The target is dihydrofolate reductase, and the binder is a nanobody; residues in each are numbered in order along the chain shown.

Target sequence: MKMIAAVGRNYEIGRGNELPWRCPSELKLFRELTTNATVVMGRKTMESLKRPLPERHNVVLTRSSGFMPNGFYPATMDDVMQLDSPVWVIGGAQIYSLFLPHVEELWLSHMGVDVPDSDAHFPRQMMRNLGFFPVLTAHTQRVTEDEPGFQQIVYRRW

Starting nanobody sequence: QVQLVESGGGLVQAGGSLTLSCVASGRTESIVMYGWFRQAPGKEREFVAAIILSSGSTNYADSVKGRFTISRDDAKNTVYLQMNSLKPEETAVYYCAALTVTIRRRFATFDKYWGQGTQVTVSS

In silico complex, binder last:
Amino acid sequence: MKMIAAVGRNYEIGRGNELPWRCPSELKLFRELTTNATVVMGRKTMESLKRPLPERHNVVLTRSSGFMPNGFYPATMDDVMQLDSPVWVIGGAQIYSLFLPHVEELWLSHMGVDVPDSDAHFPRQMMRNLGFFPVLTAHTQRVTEDEPGFQQIVYRRW
Amino acid sequence: QVQLVESGGGLVQAGGSLTLSCVASGRTESIVMYGWFRQAPGKEREFVAAIILSSGSTNYADSVKGRFTISRDDAKNTVYLQMNSLKPEETAVYYCAALTVTIRRRFATFDKYWGQGTQVTVSS
Repeated sequence: MKMIAAVGRNYEIGRGNELPWRCPSELKLFRELTTNATVVMGRKTMESLKRPLPERHNVVLTRSSGFMPNGFYPATMDDVMQLDSPVWVIGGAQIYSLFLPHVEELWLSHMGVDVPDSDAHFPRQMMRNLGFFPVLTAHTQRVTEDEPGFQQIVYRRW
Repeated sequence: QVQLVESGGGLVQAGGSLTLSCVASGRTESIVMYGWFRQAPGKEREFVAAIILSSGSTNYADSVKGRFTISRDDAKNTVYLQMNSLKPEETAVYYCAALTVTIRRRFATFDKYWGQGTQVTVSS
């Protein structure tokens, strides 16, 4: 089980249920990594998507057996823990906190932005307490006229 | 394939010091991190220290901060653990570990390698 997120300089991940930046290059890396995999998300993240992410099995963590929009599949925690690899946990904040103890591999895109009005953060203290270490710089991109710069780092724990 | 061989364990008095060594061989160029772990009888293996090879960054378990130091000699493919002010509860088998990476297209594959361990016994 793997986890992926994009974070601001203070580990910001959202503002009003939206990404607080626009970076198509980072989204392309996200798509390339998660294509042909299962993605696990919370209801708020599902609701922020206009449609299911293409070429992925879109799983939503919920205790409810109620209606799910086409292309999204409800799952309990036990269901998620039994999913076949590859599985990526894609957020949001509550889902990151819930699954981080079960993940050995974490991909963070460190965006070169500050978001002072952010209302959601990646659980950085839990990440440290669980012993996640930066082991690889997978991608580096300089700021451009159209996009923030970012550095994608892979974190591992033992 | 990476092989790890620990040495330097033994018997030491409480408050004493000991230096552990771990020599890596095989595909050592793929190593991105070394770690030290320990396992007391009847307990789970616990993290002690790690060093990231690209940055030299170190991290320690709270119980050993300020007393233990991890270091490396890249020319010798060797990682060290300097243990000072040792306590009896630190009696354990100490394991060297390495994390390797292989990059294929955009994916990383990580593998863990473990040494056989070296016994450290801290007497009262």

Everything said here about structure and binding is a computed estimate, plausible but never measured.

Problem: Trial 1 applies M33I in CDR1 and R106Q in CDR3 to the starting design. Report the expected binding outcome relative to the running best.

Solution: Likely much impaired, so the starting design stays the running best. There, the binder's M33 lies against the target's F133, V135 and W158, while R106 touches L29 and E32 and forms a salt bridge with E32. The variant has no reliably predicted placement, so its new contacts can't be read. Neutral glutamine cannot keep the salt bridge, but M33 changes too, and the two effects cannot be separated.

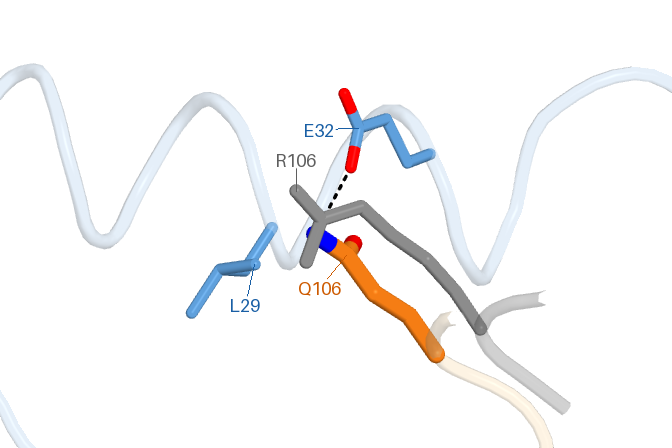
Close-up of R106Q, with the old side chain in gray, the new one in orange, and the target's L29 and E32 in blue. Throughout, dashed lines are the polar contacts of just the one model drawn; only those that persist from model to model count as bonds in the text.

Problem: Trial 2 combines Y34V in CDR1 with F110I in CDR3. Should I prioritize this pair when choosing which binders to make?

Solution: No, deprioritize it; predicted binding falls sharply, and neither substitution is kept. In the running best, Y34 only grazes the target's W158, whereas F110 sits against E105, V135, V154 and R156. The model gives no dependable position for the variant. A plausible inference is that isoleucine, smaller and not aromatic, fills F110's place poorly, though Y34V may contribute.

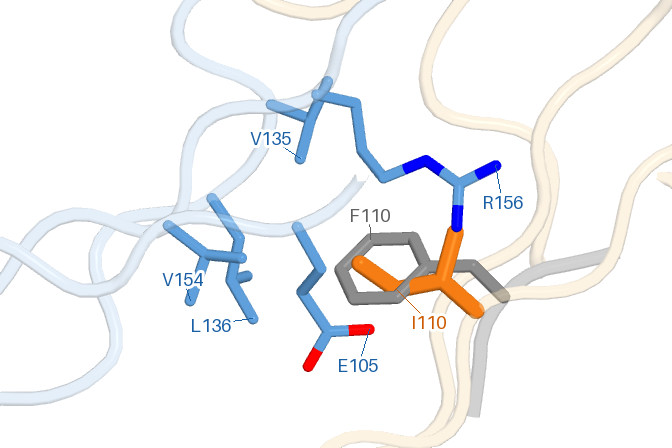
Close-up of F110I, with the target's E105, V135, L136, V154 and R156.

Problem: Trial 3 makes two neighboring CDR3 substitutions, R105G and R106P. How would they change the binder's engagement with the target?

Solution: They are predicted to strengthen it, and both carry forward into a new running best. Position 105 has no steady contact before or after. At 106, the salt bridge with the target's E32 disappears, and P106 instead rests against E32 and L33. Nearby, F107 gains contact with E32 and F110 with L136, while M33 loses F133. Perhaps the added nonpolar contact outweighs the lost charge pairing, but the trial doesn't show which substitution matters more.

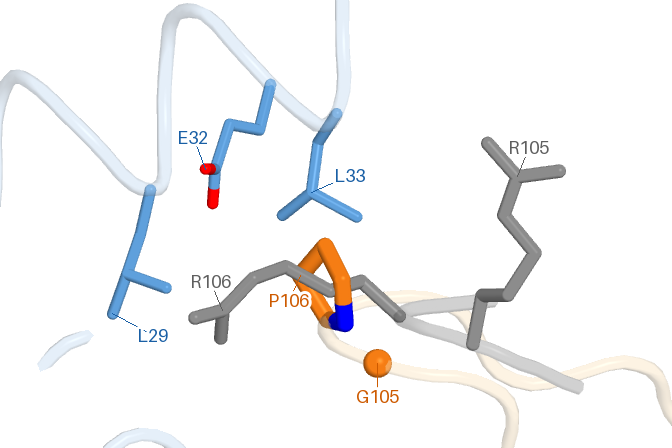
Close-up of R105G and R106P, with the target's L29, E32 and L33.

Problem: Trial 4 pairs G35Y in CDR1 with K112L in CDR3. Is the variant predicted to bind the target more strongly?

Solution: No, it appears to bind far more weakly, and the running best is unchanged. Before the substitutions, G35 has only a marginal contact with the target's W158, while K112 forms a salt bridge with E104 despite having the like-charged R156 close by. The variant's placement is too uncertain to interpret. Leucine has no charge to offer E104, which may explain part of the loss; the much bulkier tyrosine at 35 could explain the rest.

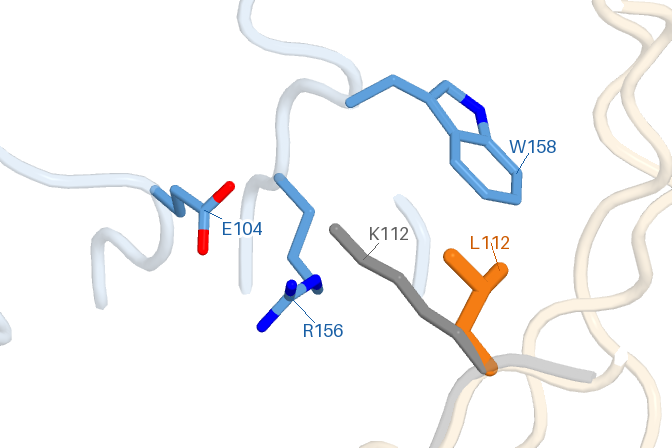
Close-up of K112L, the variant laid onto the earlier design's pose, with the target's E104, R156 and W158.

Problem: Trial 5 makes a single CDR2 substitution, S57L. Report the expected binding outcome relative to the running best.

Solution: Likely improved, so L57 joins the running best. S57 has no steady contact with the target; L57 lightly meets P134. Swapping a small polar side chain for a larger nonpolar one plausibly suits a proline neighbor, but so slight a contact is only a partial explanation.

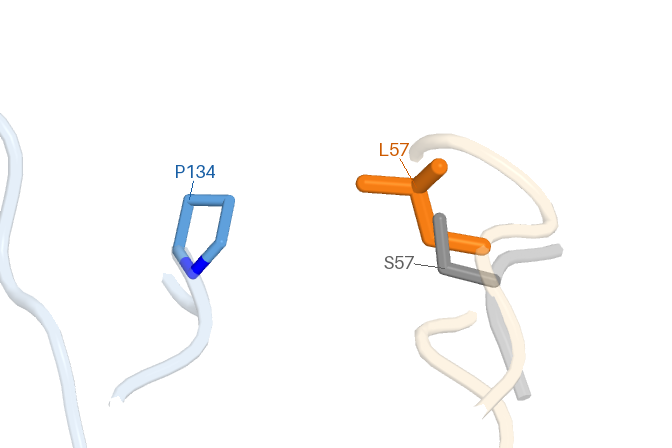
Close-up of S57L, with the target's P134.

Problem: Trial 6 combines M33V in CDR1 with K112W in CDR3. Should I prioritize this pair?

Solution: No, deprioritize it; predicted binding drops steeply, and M33 and K112 both stay. At this stage M33 touches the target's V135 and W158. K112 pairs with E104, lies against W158 and hydrogen-bonds to that residue's backbone, with R156 nearby. No trustworthy pose emerges for the variant. Tryptophan cannot replace lysine's positive charge, a likely handicap, but the smaller V33 is a second possible cause.

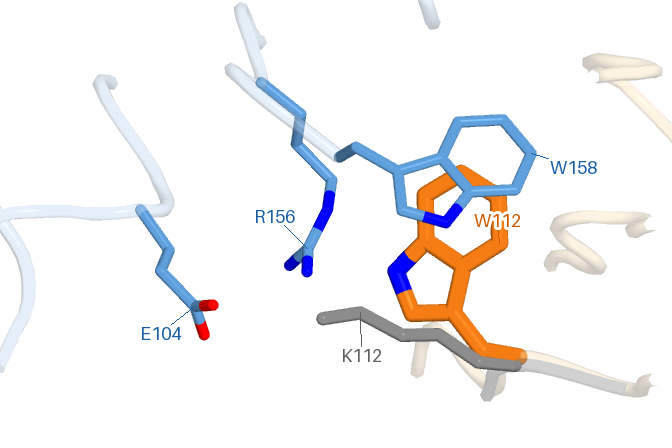
Close-up of K112W, the variant laid onto the earlier design's pose, with the target's E104, R156 and W158.

Problem: Trial 7 tests Y34F alone, in CDR1. How would it change the binder's engagement with the target?

Solution: It is predicted to leave engagement about the same, so the running best keeps Y34. Tyrosine and phenylalanine each make only a glancing contact with the target's W158. The two differ by one hydroxyl group, which by inference contributes little here.

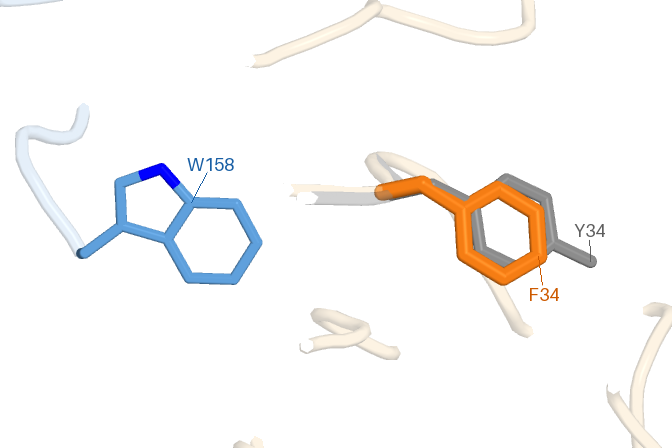
Close-up of Y34F, with the target's W158.

Problem: Trial 8 brings together Y34M in CDR1 and N59F in CDR2. Is the variant predicted to bind the target more strongly?

Solution: Yes, it appears to bind more strongly, and both substitutions enter the running best. M34 gives up the faint touch on the target's W158. N59 meets F133 alone, whereas F59 reaches both F133 and P134. Elsewhere, M33 and F47 gain contact with F133, and L99 with V135. A large aromatic side chain plausibly suits this nonpolar patch better than polar asparagine, although Y34M's share remains unknown.

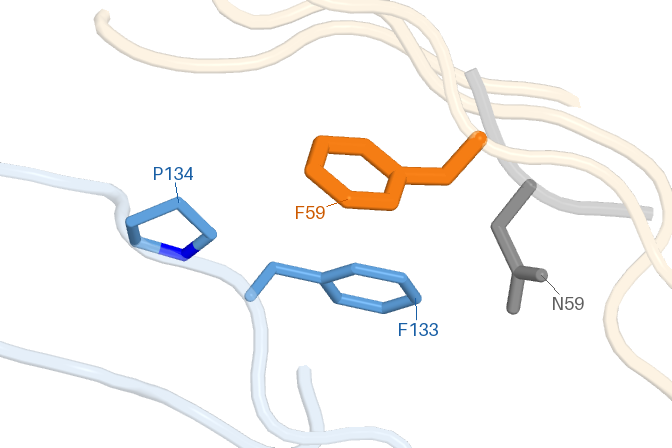
Close-up of N59F, with the target's F133 and P134.

Problem: Trial 9 applies V32I in CDR1 and V101P in CDR3. Report the expected binding outcome relative to the running best.

Solution: Likely much impaired, so both valines remain. They sit at the edge of the interface, V32 just reaching the target's V135 and V101 just reaching L136. The variant cannot be placed with confidence. Such minor contacts don't account for so large a loss; proline's restriction of the CDR3 backbone is one possible reason, but V32I is not ruled out.

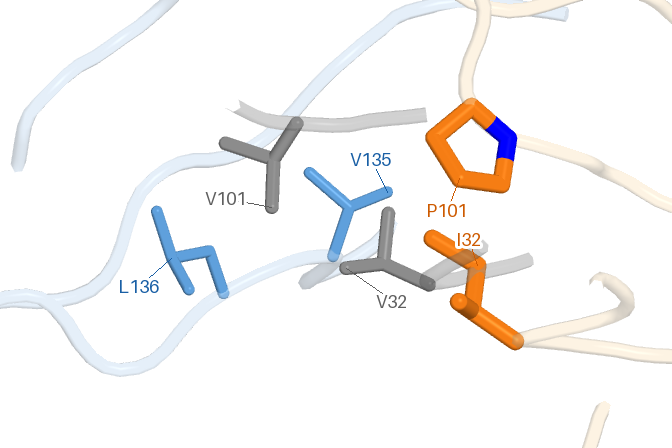
Close-up of V32I and V101P, with the target's V135 and L136.

Problem: Trial 10 tests K112W by itself. Should I prioritize it?

Solution: No, deprioritize it; predicted binding falls far below the running best, which keeps K112. The lysine pairs with the target's E104 and lies against W158, near R156. In the variant the binder adopts a different pose, where W112 rests against V135 and its side chain hydrogen-bonds to V135's backbone. With no companion substitution, the loss belongs to K112W, and the missing positive charge opposite E104 is a reasonable inference for it.

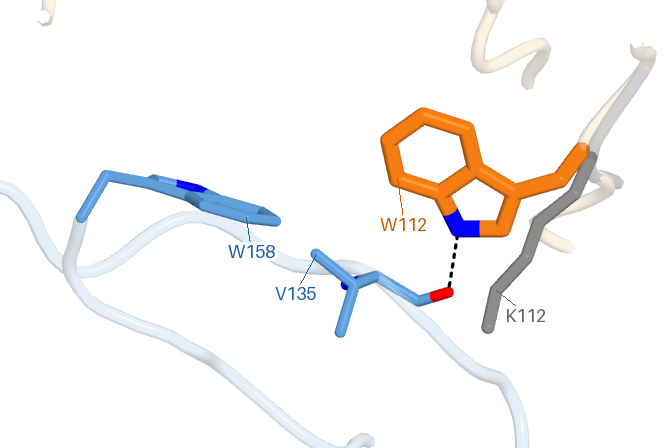
Close-up of K112W, the old binder laid onto the new pose, with the target's V135 and W158.

Problem: Trial 11 puts M33V alongside K112W in the current running best. How would the pair change the binder's engagement with the target?

Solution: It is predicted to weaken engagement severely, and neither substitution is adopted. M33 now touches the target's F133, V135 and W158, and K112 keeps its salt bridge with E104. The variant's pose is unreliable. Since K112W alone is already predicted to be very damaging, losing the lysine may suffice as an explanation; what M33V adds remains unresolved.

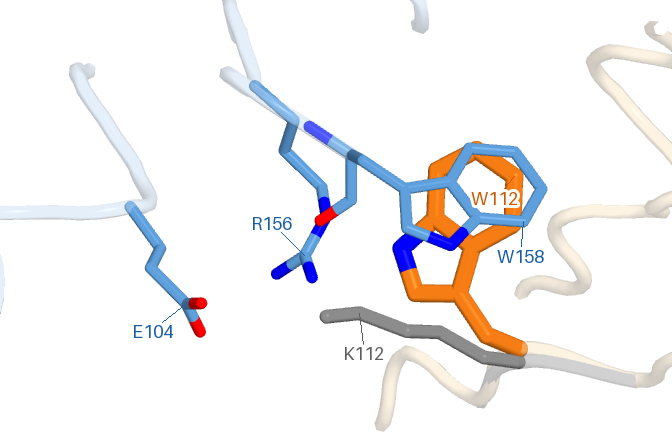
Close-up of K112W, the variant laid onto the earlier design's pose, with the target's E104, R156 and W158.

Problem: Trial 12 combines F59N in CDR2, which restores the original asparagine, with I103F in CDR3. Is the variant predicted to bind the target more strongly?

Solution: No, it appears to bind more weakly, so F59 and I103 stay. N59 keeps contact with the target's F133 but loses P134, which L57 now touches instead. Position 103 meets L136 with either side chain. The smaller, polar asparagine plausibly covers the nonpolar patch less well, but I103F may also play a part.

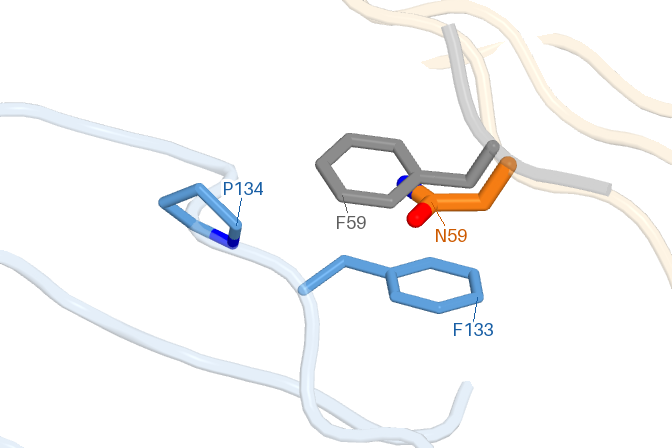
Close-up of F59N, with the target's F133 and P134.

Problem: Trial 13 joins I52R in CDR2 with F110L in CDR3. Report the expected binding outcome relative to the running best.

Solution: Likely much impaired, leaving the running best as it was. I52 lies against the target's V135, and F110 contacts E105, V135, L136, V154 and R156. The variant has no dependable pose. Placing a charged arginine beside a nonpolar valine is a plausible fault, as is shrinking F110 to a nonaromatic leucine; the trial cannot tell them apart.

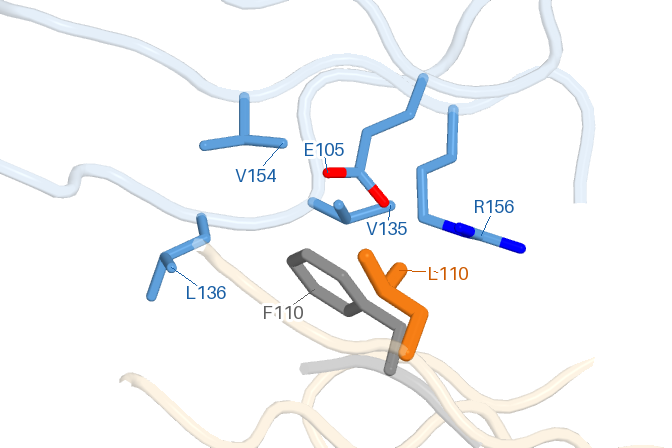
Close-up of F110L, the variant laid onto the earlier design's pose, with the target's E105, V135, L136, V154 and R156.

Problem: Trial 14 makes one CDR3 substitution, L99V. Should I prioritize it?

Solution: No, deprioritize it; binding is predicted to fall, and L99 stays. Leucine touches the target's V135, R156 and W158, while valine retains only W158. Valine is the smaller side chain, so reduced reach is a simple inference.

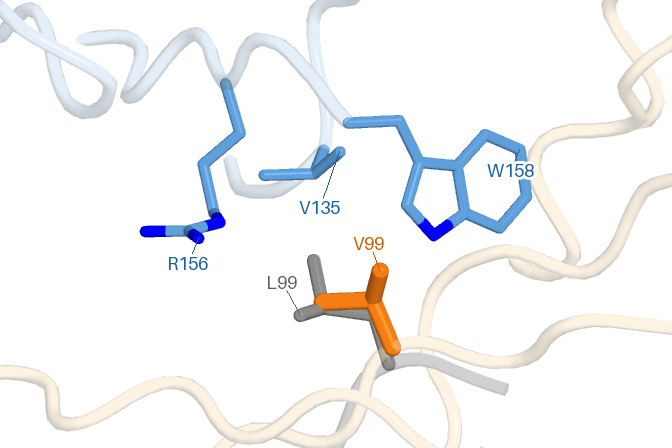
Close-up of L99V, with the target's V135, R156 and W158.

Problem: Trial 15 tests A97N in CDR3. How would it change the binder's engagement with the target?

Solution: It is predicted to weaken engagement greatly, so A97 is retained. Both side chains lie against the target's W158, and N97 even adds a hydrogen bond to it. F47 also gains contact with W158, but K112 and W114 lose theirs. The larger, polar asparagine may disturb the packing around this tryptophan, at a cost its hydrogen bond doesn't repay.

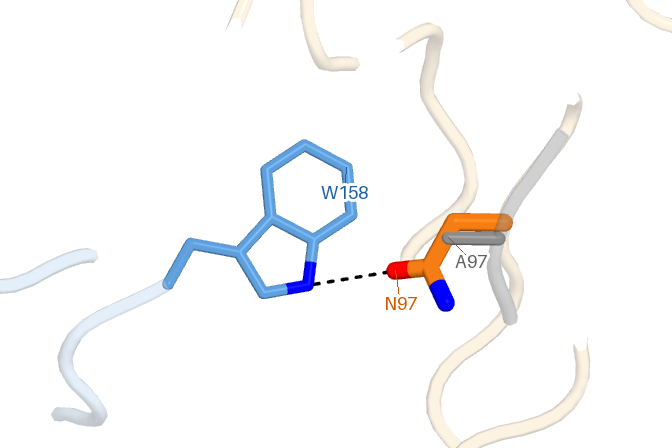
Close-up of A97N, with the target's W158.

The overall best is therefore the design from trial 8, carrying Y34M, S57L, N59F, R105G and R106P. It is predicted to bind far better than the starting nanobody, with a confidently modelled interface.

Final nanobody sequence: QVQLVESGGGLVQAGGSLTLSCVASGRTESIVMMGWFRQAPGKEREFVAAIILSSGLTFYADSVKGRFTISRDDAKNTVYLQMNSLKPEETAVYYCAALTVTIRGPFATFDKYWGQGTQVTVSS

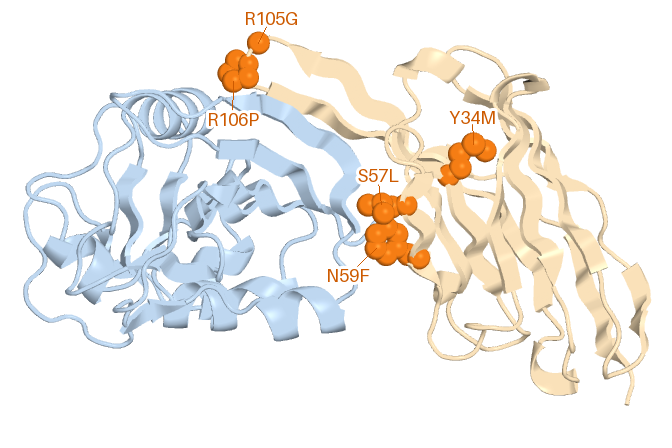
The whole final complex, with the target in pale blue, the binder in pale orange, and the side chains that differ from the start as orange spheres.

For this target, the predictions favor a mostly nonpolar binder surface around F133, P134, V135 and W158, plus one well-placed positive charge. The clearest single-substitution evidence supports lysine at 112, opposite the target's E104; leucine at 99, where valine loses contacts; small alanine at 97, against W158; and leucine rather than serine at 57, near P134. At 59, phenylalanine looks better than asparagine in both directions of exchange, though each time with another substitution present. Phenylalanine at 110 has the broadest contacts, and both smaller replacements accompany large predicted losses, again in combinations. Methionine at 33 and isoleucine at 52 also meet nonpolar target residues, but their replacements were never tested alone. Position 34 tolerates phenylalanine in place of tyrosine, and methionine appears in the best design. At 106, proline beside G105 is favored over the original arginine pair, so the salt bridge to E32 seems dispensable. The predictions advise against removing the charge at 112, adding polar bulk at 97 or trimming L99; they also urge caution with arginine at 52 and proline at 101, whose individual effects remain unknown.